# A minibinder for a Treponema dTTP/UTP pyrophosphatase

The target was a dTTP/UTP pyrophosphatase from Treponema.

Target sequence: MEKLILASNSPRRKELLGVLGVPFDVVVPGCDESYPADTEPLSVPAVIARRKAEAVLGCVPAGSVVVAADTMVHFRGRLLGKPRDETEARGFISMLQGNVHDVVTGVAVSRGRRCDVVSVVTKVEFRSMDEADIEWNLSRGEWKDAAGAYKIQGAAACFVERIEGSYSNVVGLPISVVYDMLKKQGFDFR

Starting binder: NNVKESEIEGSARKKLPGYVVEAIRYERGGDEIVLVRMYADDSVSNKEFEKLFIKVLKEVYAQ

The two are predicted to dock like this:
Amino acid sequence: MEKLILASNSPRRKELLGVLGVPFDVVVPGCDESYPADTEPLSVPAVIARRKAEAVLGCVPAGSVVVAADTMVHFRGRLLGKPRDETEARGFISMLQGNVHDVVTGVAVSRGRRCDVVSVVTKVEFRSMDEADIEWNLSRGEWKDAAGAYKIQGAAACFVERIEGSYSNVVGLPISVVYDMLKKQGFDFR
Amino acid sequence: NNVKESEIEGSARKKLPGYVVEAIRYERGGDEIVLVRMYADDSVSNKEFEKLFIKVLKEVYAQ
């Protein structure tokens, strides 16, 4: 049986991929996550995901299937990654509150010379948050390691009015899409 | 998955010696999805591959 490799150390992605009920190894990619300034914003996570998969593919047995992902928030033409500090985190939440934003996850599934990549966009609507709501959310510390300064499975759930699309995509790995991508690559896990 | 023709919002394809790149843009369950399938033989460097990938993504999003 070919090996399944997750090119991510994210606990959330380990949990989501674990839904398939098949063994996989984790190999953390060491790759440049920069991108050209003229890159289409909604395609940036897909570009990064492909780089992660390619970096890991060179370090694993031939015939391995590698799954990589990258997640960012997109709002009015801006990509919001992990905030540098609390001031930037506050700025991100202040922009997103009371608005609809995109959560964009790129996924790459690579095997040999074939590379399948997706960009998956889910819309998330925040209710209005006053200053006390924002400060309370920031006080939970979840902003430190999260694109857009929030985790939908955490305290920010209090402020999500609706999602248009898949929850797993917002968490960080669109598992229904990954399921299809693995089938297309001929990985037999059923 | 089978994507219905009425759900496809755009597509792009490049077929050159040594590689094929196909992209489709569609909606599924509220998610907006761009899927790119790529195959290249050893004659295409990883850097060339990335440039083509980015170009195809730009074309699909321009539609």

All complexes described here were modeled, and every binding outcome is a prediction drawn from them rather than a measurement.

## The binder's helix

The first step swapped Y61→R near the end of the binder's helix, where tyrosine had rested against target E40, L42 and S43 and hydrogen-bonded to S119. The swap was predicted to strengthen binding. Arginine kept the contacts with E40 and L42 and hydrogen-bonded to both serines, although the salt bridge from binder K58 to target D38 disappeared. A slimmer, more flexible side chain may have suited this site better than a rigid ring. R61 entered the baseline, the best design so far, against which the next step was judged.

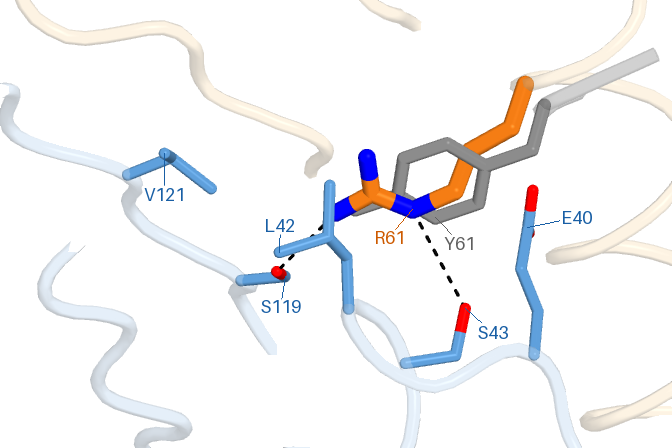
Y61→R beside target E40, L42, S43 and S119, with the old side chain in gray, the new one in orange and target residues in blue. Throughout, dashed lines are the polar contacts of just the one model drawn; the discussion ignores those that don't recur across predictions.

Step 2 made the swap F53→H in the same helix. Phenylalanine had lain against target A46, V47, R50 and V117. Histidine was predicted to be tolerated, with binding about the same. It touched the same residues, which suggested that a flat ring could fill this space even when somewhat polar. The baseline kept F53.

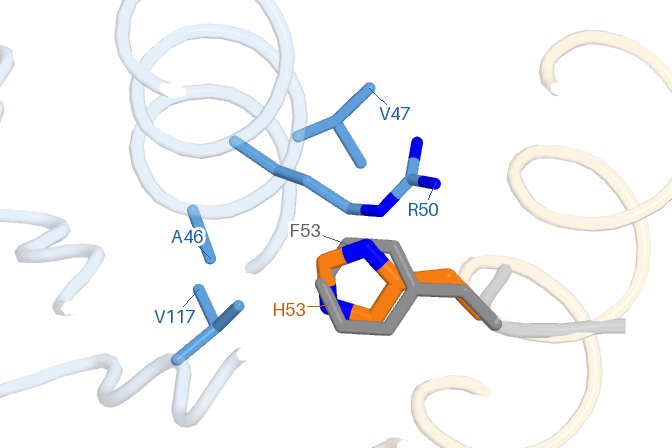
F53→H among target A46, V47, R50 and V117.

## The pairing strand and its neighbors

Step 3 combined N2→D with D31→T. Binder N2, in the N-terminal loop, had only grazed target D180. D31, at the start of the strand that paired with the target, had touched target V120, G165 and S166 and hydrogen-bonded to T122 and to the side chain and backbone of S166. Together the swaps were predicted to weaken binding greatly. D2 found no stable partner, and T31 retained only the V120 contact and the bond to the S166 backbone. Threonine's branched shape probably could not reproduce that polar network, but the new charge at position 2 may also have contributed. Neither swap was kept.

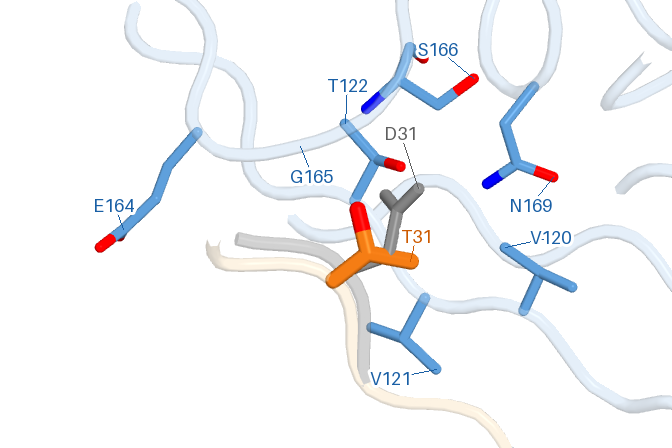
D31→T near target V120, T122, G165 and S166.

In step 4, N1→L accompanied R37→Y. The binder's first residue had brushed target K184, while R37, on the strand, had lain against target D116 with its positive charge close to K184. This pair was predicted to be damaging and was dropped. L1 reached target D180 and Y37 still touched D116, but binder M38 lost target V117, I54 lost P36, and R61 lost its bond to S43. Any relief from removing the like charge was apparently outweighed, though the cost could not be assigned to either swap.

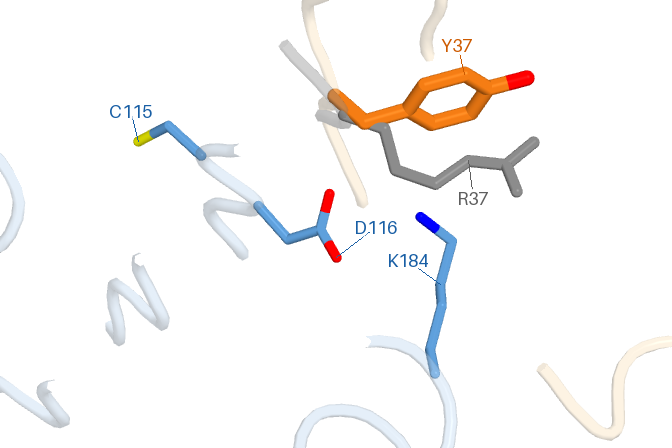
R37→Y beside target C115, D116 and K184.

Step 5 tried L35→I, where the strand's leucine had sat against target V118. Weaker binding was predicted, so leucine stayed. Isoleucine still met V118, yet farther along the strand binder R37 lost contact with target D116, M38 with V117, and A40 lost its backbone hydrogen bond to R113. Branching nearer the backbone may have shifted the strand, making shape matter even between equally hydrophobic residues.

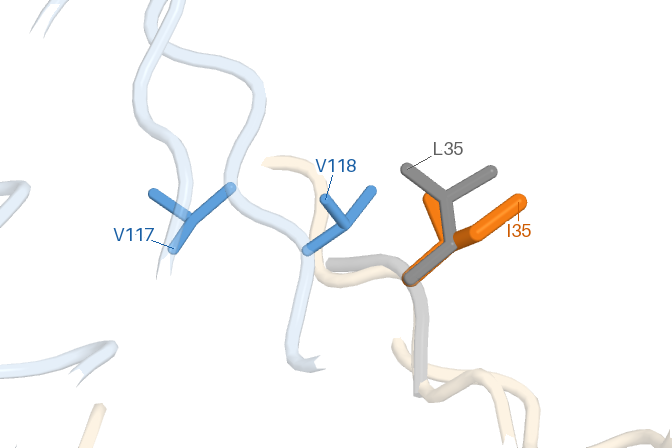
L35→I next to target V117 and V118.

Step 6 brought together D31→N and V36→S. Binder D31 had held the polar network at target T122 and S166, and V36 had paired with target V117 through its backbone. The combination was predicted to be advantageous. N31 preserved those hydrogen bonds and the contacts with V120 and G165, and S36 preserved the backbone pairing. Elsewhere, binder D41 gained contact with target R113 and R61 bonded to the L42 backbone, while the R28 salt bridge to target D180 was lost. A neutral amide may have been easier to accommodate than a carboxylate near target E164, but this step could not separate the swaps. Both joined the baseline.

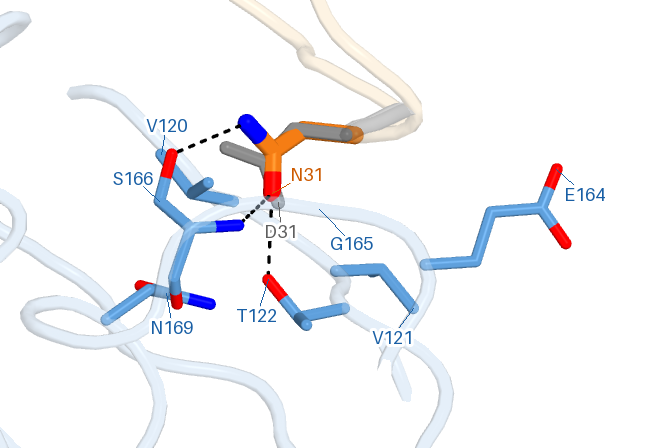
D31→N among target V120, T122, E164, G165 and S166.

Step 7 paired S36→V with R37→M. Binder S36 had been backbone-bonded to target V117, and R37 had rested against target K184 despite their like charges. The result was a predicted weakening of binding. V36 maintained the pairing and M37 touched D116 and K184, but neighboring binder M38 lost target R50, C115 and V117. Either swap might have unsettled that methionine, and the baseline retained S36 and R37.

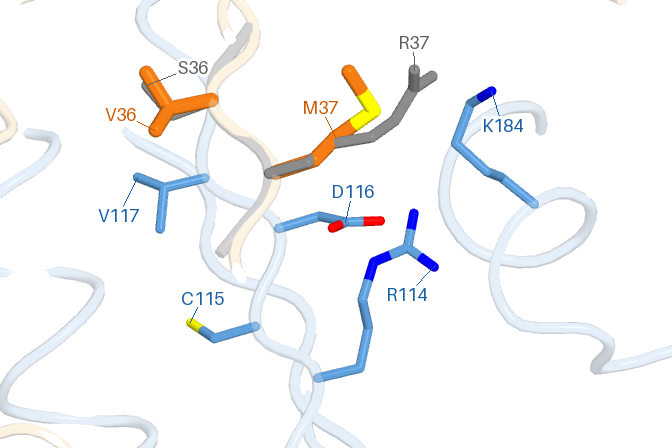
R37→M and S36→V opposite target C115, D116, V117 and K184.

Step 8 changed both strand and helix, with V34→Y and R61→N. Binder V34 had paired with the backbone of target S119, while R61 had touched L42 and hydrogen-bonded to its backbone and to S43 and S119. These swaps were predicted to be severely damaging and were discarded. Y34 kept the pairing and added side-chain contact with S119, but N61 only skimmed E40 and S43. Binder I33 also lost target V120, and A40 lost its bond to R113. Asparagine was perhaps too short, and the tyrosine may have crowded the strand.

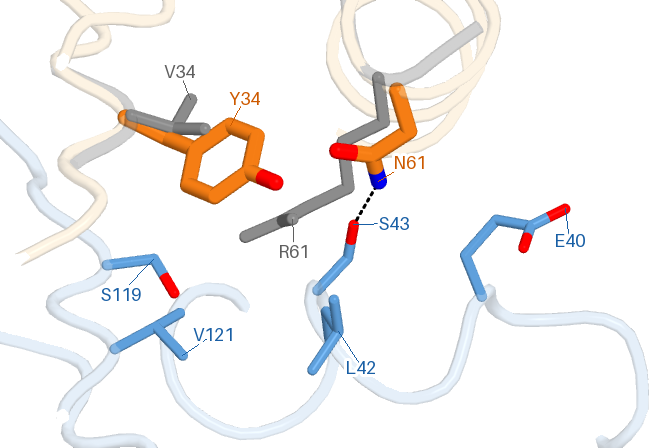
V34→Y and R61→N near target E40, L42, S43 and S119.

Step 9 returned to the binder leucine that contacted target V118, this time with L35→R. Binding was predicted to weaken sharply, and the swap was rejected. The variant could not be placed reliably on the target, so its contacts were unknown. Putting a charge into the nonpolar surroundings of target V118, V177 and M181 was a plausible cause.

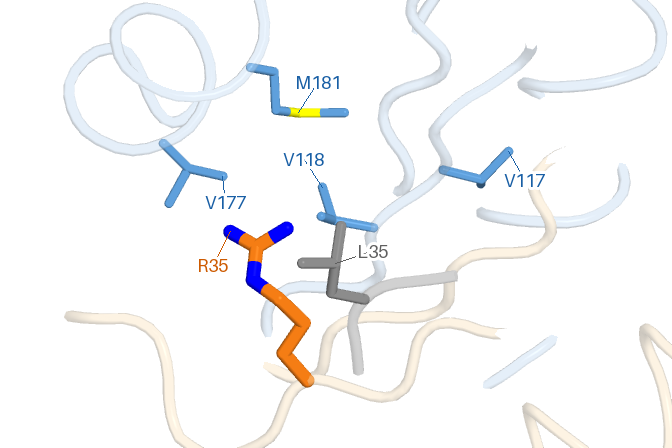
L35→R, with the variant laid onto the earlier design's pose, near target V117, V118, V177 and M181.

At the far end of the strand, step 10 introduced A40→I. Alanine had made a backbone hydrogen bond with target R113. The swap was predicted to be damaging. That bond survived, and binder R61 gained a salt bridge to target E40, but binder D41, I54 and K58 lost their respective contacts with target R113, P36 and E40. The extra bulk may have altered how the binder sat, and alanine was retained.

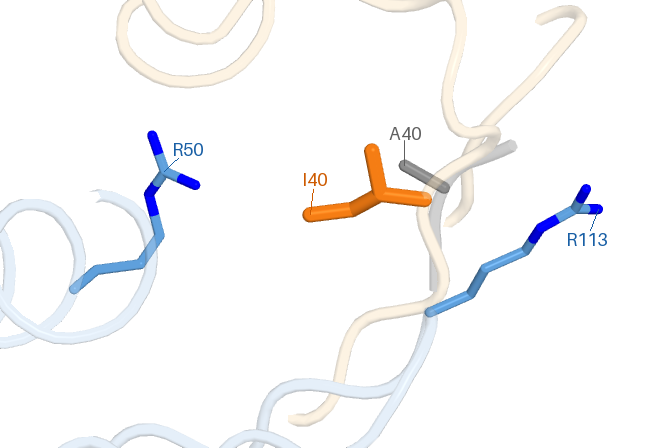
A40→I near target R50 and R113.

## The helix and the strand's end around target R50

Step 11 made the helix swap E50→L. Binder E50 had touched target V47 and formed a salt bridge with R51. Leucine was predicted to weaken binding and was not adopted. It reached target P36 instead, and binder N46 lost its hydrogen bond to target R50. A new nonpolar contact seemingly could not replace an acid beside the target's arginines.

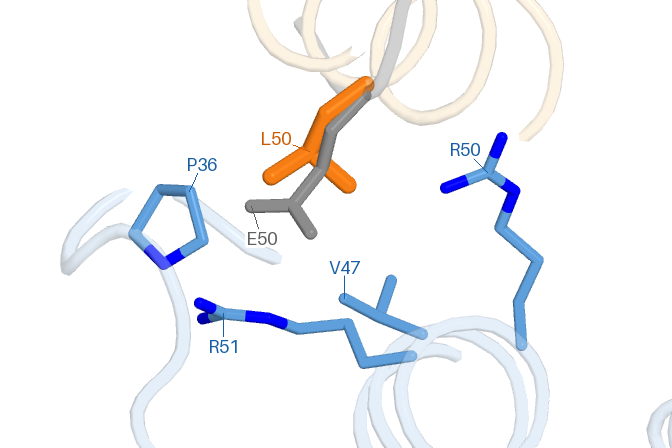
E50→L among target P36, V47, R50 and R51.

Step 12 tested A40→W, again replacing the binder alanine that was backbone-bonded to target R113. This swap, too, was predicted to be damaging. Tryptophan kept the bond and spread across target R113, R114 and C115, but binder Y39 and D41 lost R113, and F49 lost target R50. As with isoleucine, a larger residue appeared to gain its space at the expense of other contacts. A40 remained.

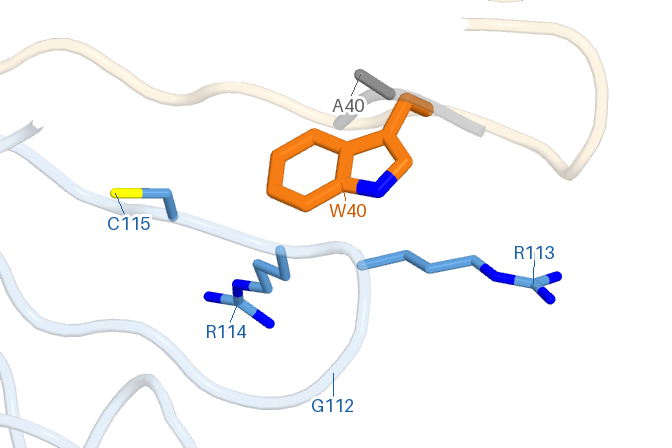
A40→W against target R113, R114 and C115.

Step 13 combined the helix swaps F53→L and K58→S. Binder F53 had contacted target A46, V47, R50 and V117, and K58 had lain against target E40. The pair was predicted to weaken binding and was set aside. L53 scarcely reached R50, and S58 had no lasting contact, although binder R61 picked up a salt bridge with E40. Since histidine had been tolerated at position 53, losing the flat ring was a reasonable suspect, but shortening K58 could also have mattered.

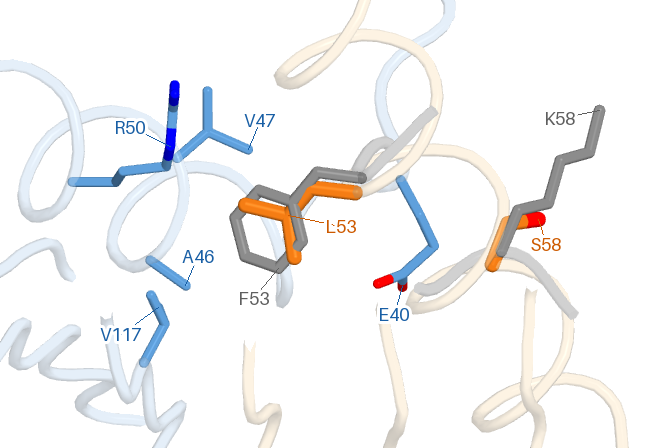
F53→L and K58→S near target E40, A46, V47, R50 and V117.

In step 14 the swap was F49→L, at a binder helix position that had leaned on target R50. It was predicted to strengthen binding, and L49 became part of the baseline. Leucine kept the R50 contact, while binder M38 lost target V117 and D41 lost R113. The contacts therefore did not explain the gain, though a smaller side chain may have fitted more comfortably beside the arginine.

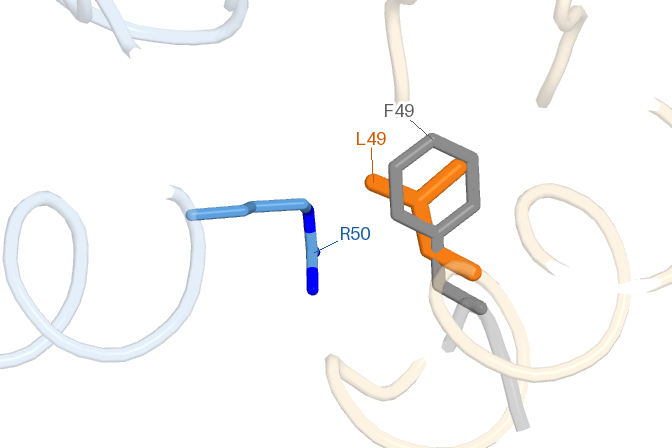
F49→L beside target R50.

## Strand and helix at their polar contacts

Step 15 applied N31→D alone. Binder N31 had touched target V120 and G165 and hydrogen-bonded to T122 and S166. Restoring aspartate was predicted to be highly damaging. D31 made no persistent contact, and the losses extended across the interface: binder R37 from target D116, A40 from R113 and L49 from R50. This supported a preference for the neutral amide, which was kept. Aspartate had made those hydrogen bonds in the starting design, however, so the size of the penalty probably depended on the binder's other changes.

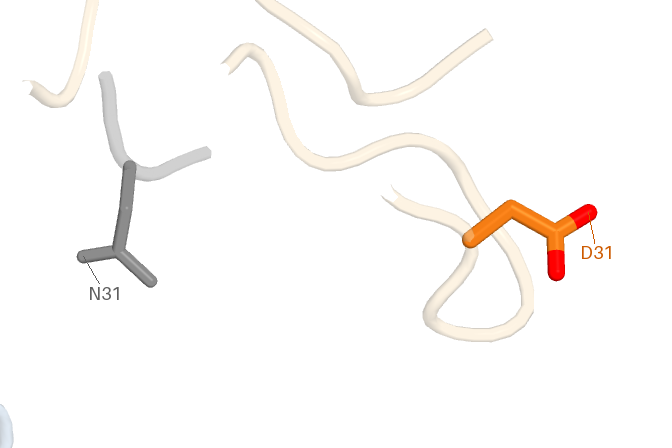
N31→D, with the old binder laid onto the new pose and no target residue close enough to be drawn.

Step 16 joined I33→H with S36→M. On the strand, binder I33 had rested on target V120, and S36 had paired with the V117 backbone. A large loss of binding was predicted, and neither swap went forward. H33 still touched V120, and M36 added side-chain contact with V117. Binder N31, however, shifted toward target V121 and the E164 backbone, giving up V120, G165 and its bond to T122. Either replacement could have displaced this end of the strand.

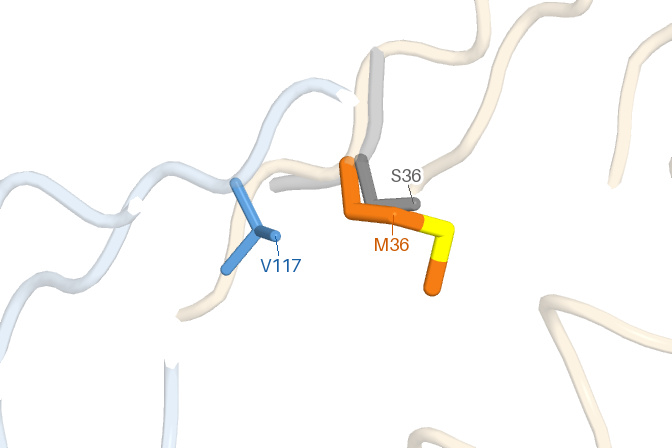
S36→M beside target V117.

Step 17 examined R61→L, replacing the binder arginine that touched target L42 and hydrogen-bonded to its backbone and to S43 and S119. The swap was predicted to be tolerated, with no clear change in binding. Leucine simply lay against target E40. The arginine's hydrogen bonds thus seemed dispensable, and its earlier advantage over tyrosine may have owed more to fit. The baseline kept R61.

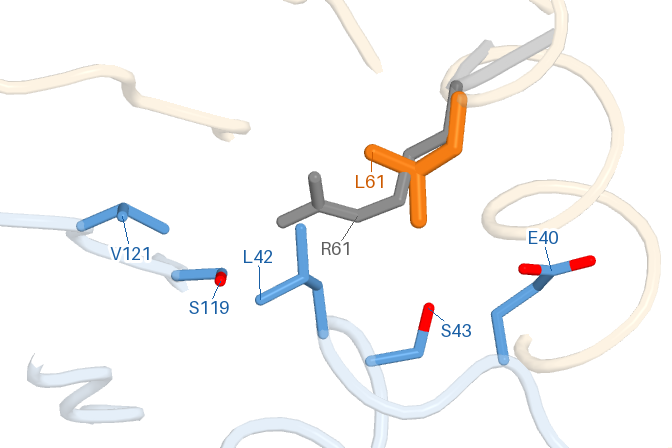
R61→L near target E40, L42, S43 and S119.

Step 18 coupled R37→K with E50→R. Binder R37 had touched target D116 and K184 and in this baseline formed a salt bridge with D116, while E50 had touched target V47 and bridged to R51. The pair was predicted to weaken binding and was not kept. K37 made only glancing contact with target R114, C115 and D116, and the new arginine lay against the like-charged target R51. Both salt bridges were gone, and either loss, or the added repulsion, could have been responsible.

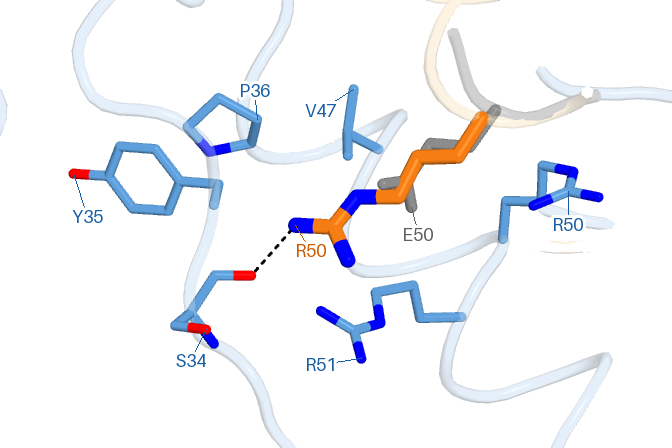
E50→R near target P36, V47, R50 and R51.

## What the target wants from a binder

The best design was the baseline from step 14, carrying D31→N, V36→S, F49→L and Y61→R. It was predicted to bind far more strongly than the starting design, and its interface was modeled with confidence.

Final binder: NNVKESEIEGSARKKLPGYVVEAIRYERGGNEIVLSRMYADDSVSNKELEKLFIKVLKEVRAQ

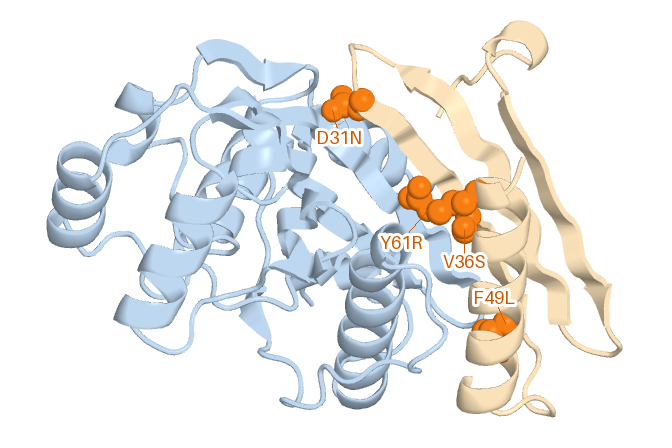
The whole final complex, with the target in pale blue, the binder in pale orange and the side chains that differ from the start as orange spheres.

The predictions favored a binder strand whose positions 32, 34, 36, 38 and 40 paired with the backbone of target V121, S119, V117, C115 and R113. Along that strand, the clearest preferences were neutral asparagine at 31 for target T122 and S166, leucine at 35 against V118, and a small alanine at 40. The favored design also had I33 against target V120, a small S36, and R37 bridging to target D116, although these positions were changed only in combinations. Binder M38, Y39 and D42 completed the contacts around target R113 to C115 but were never varied.

On the binder's helix, the predictions favored leucine over phenylalanine at 49, glutamate at 50 facing target R51, and a flat ring at 53 over target A46, V47 and V117. Position 61 did better with arginine than with tyrosine, and accepted leucine about as well as arginine. The changes to avoid were a charge at 35, branching near the backbone there, aspartate at 31 in the final design, bulk at 40 and loss of the acid at 50. Added contact at one position was seldom predicted to help when contacts elsewhere along the strand or helix gave way.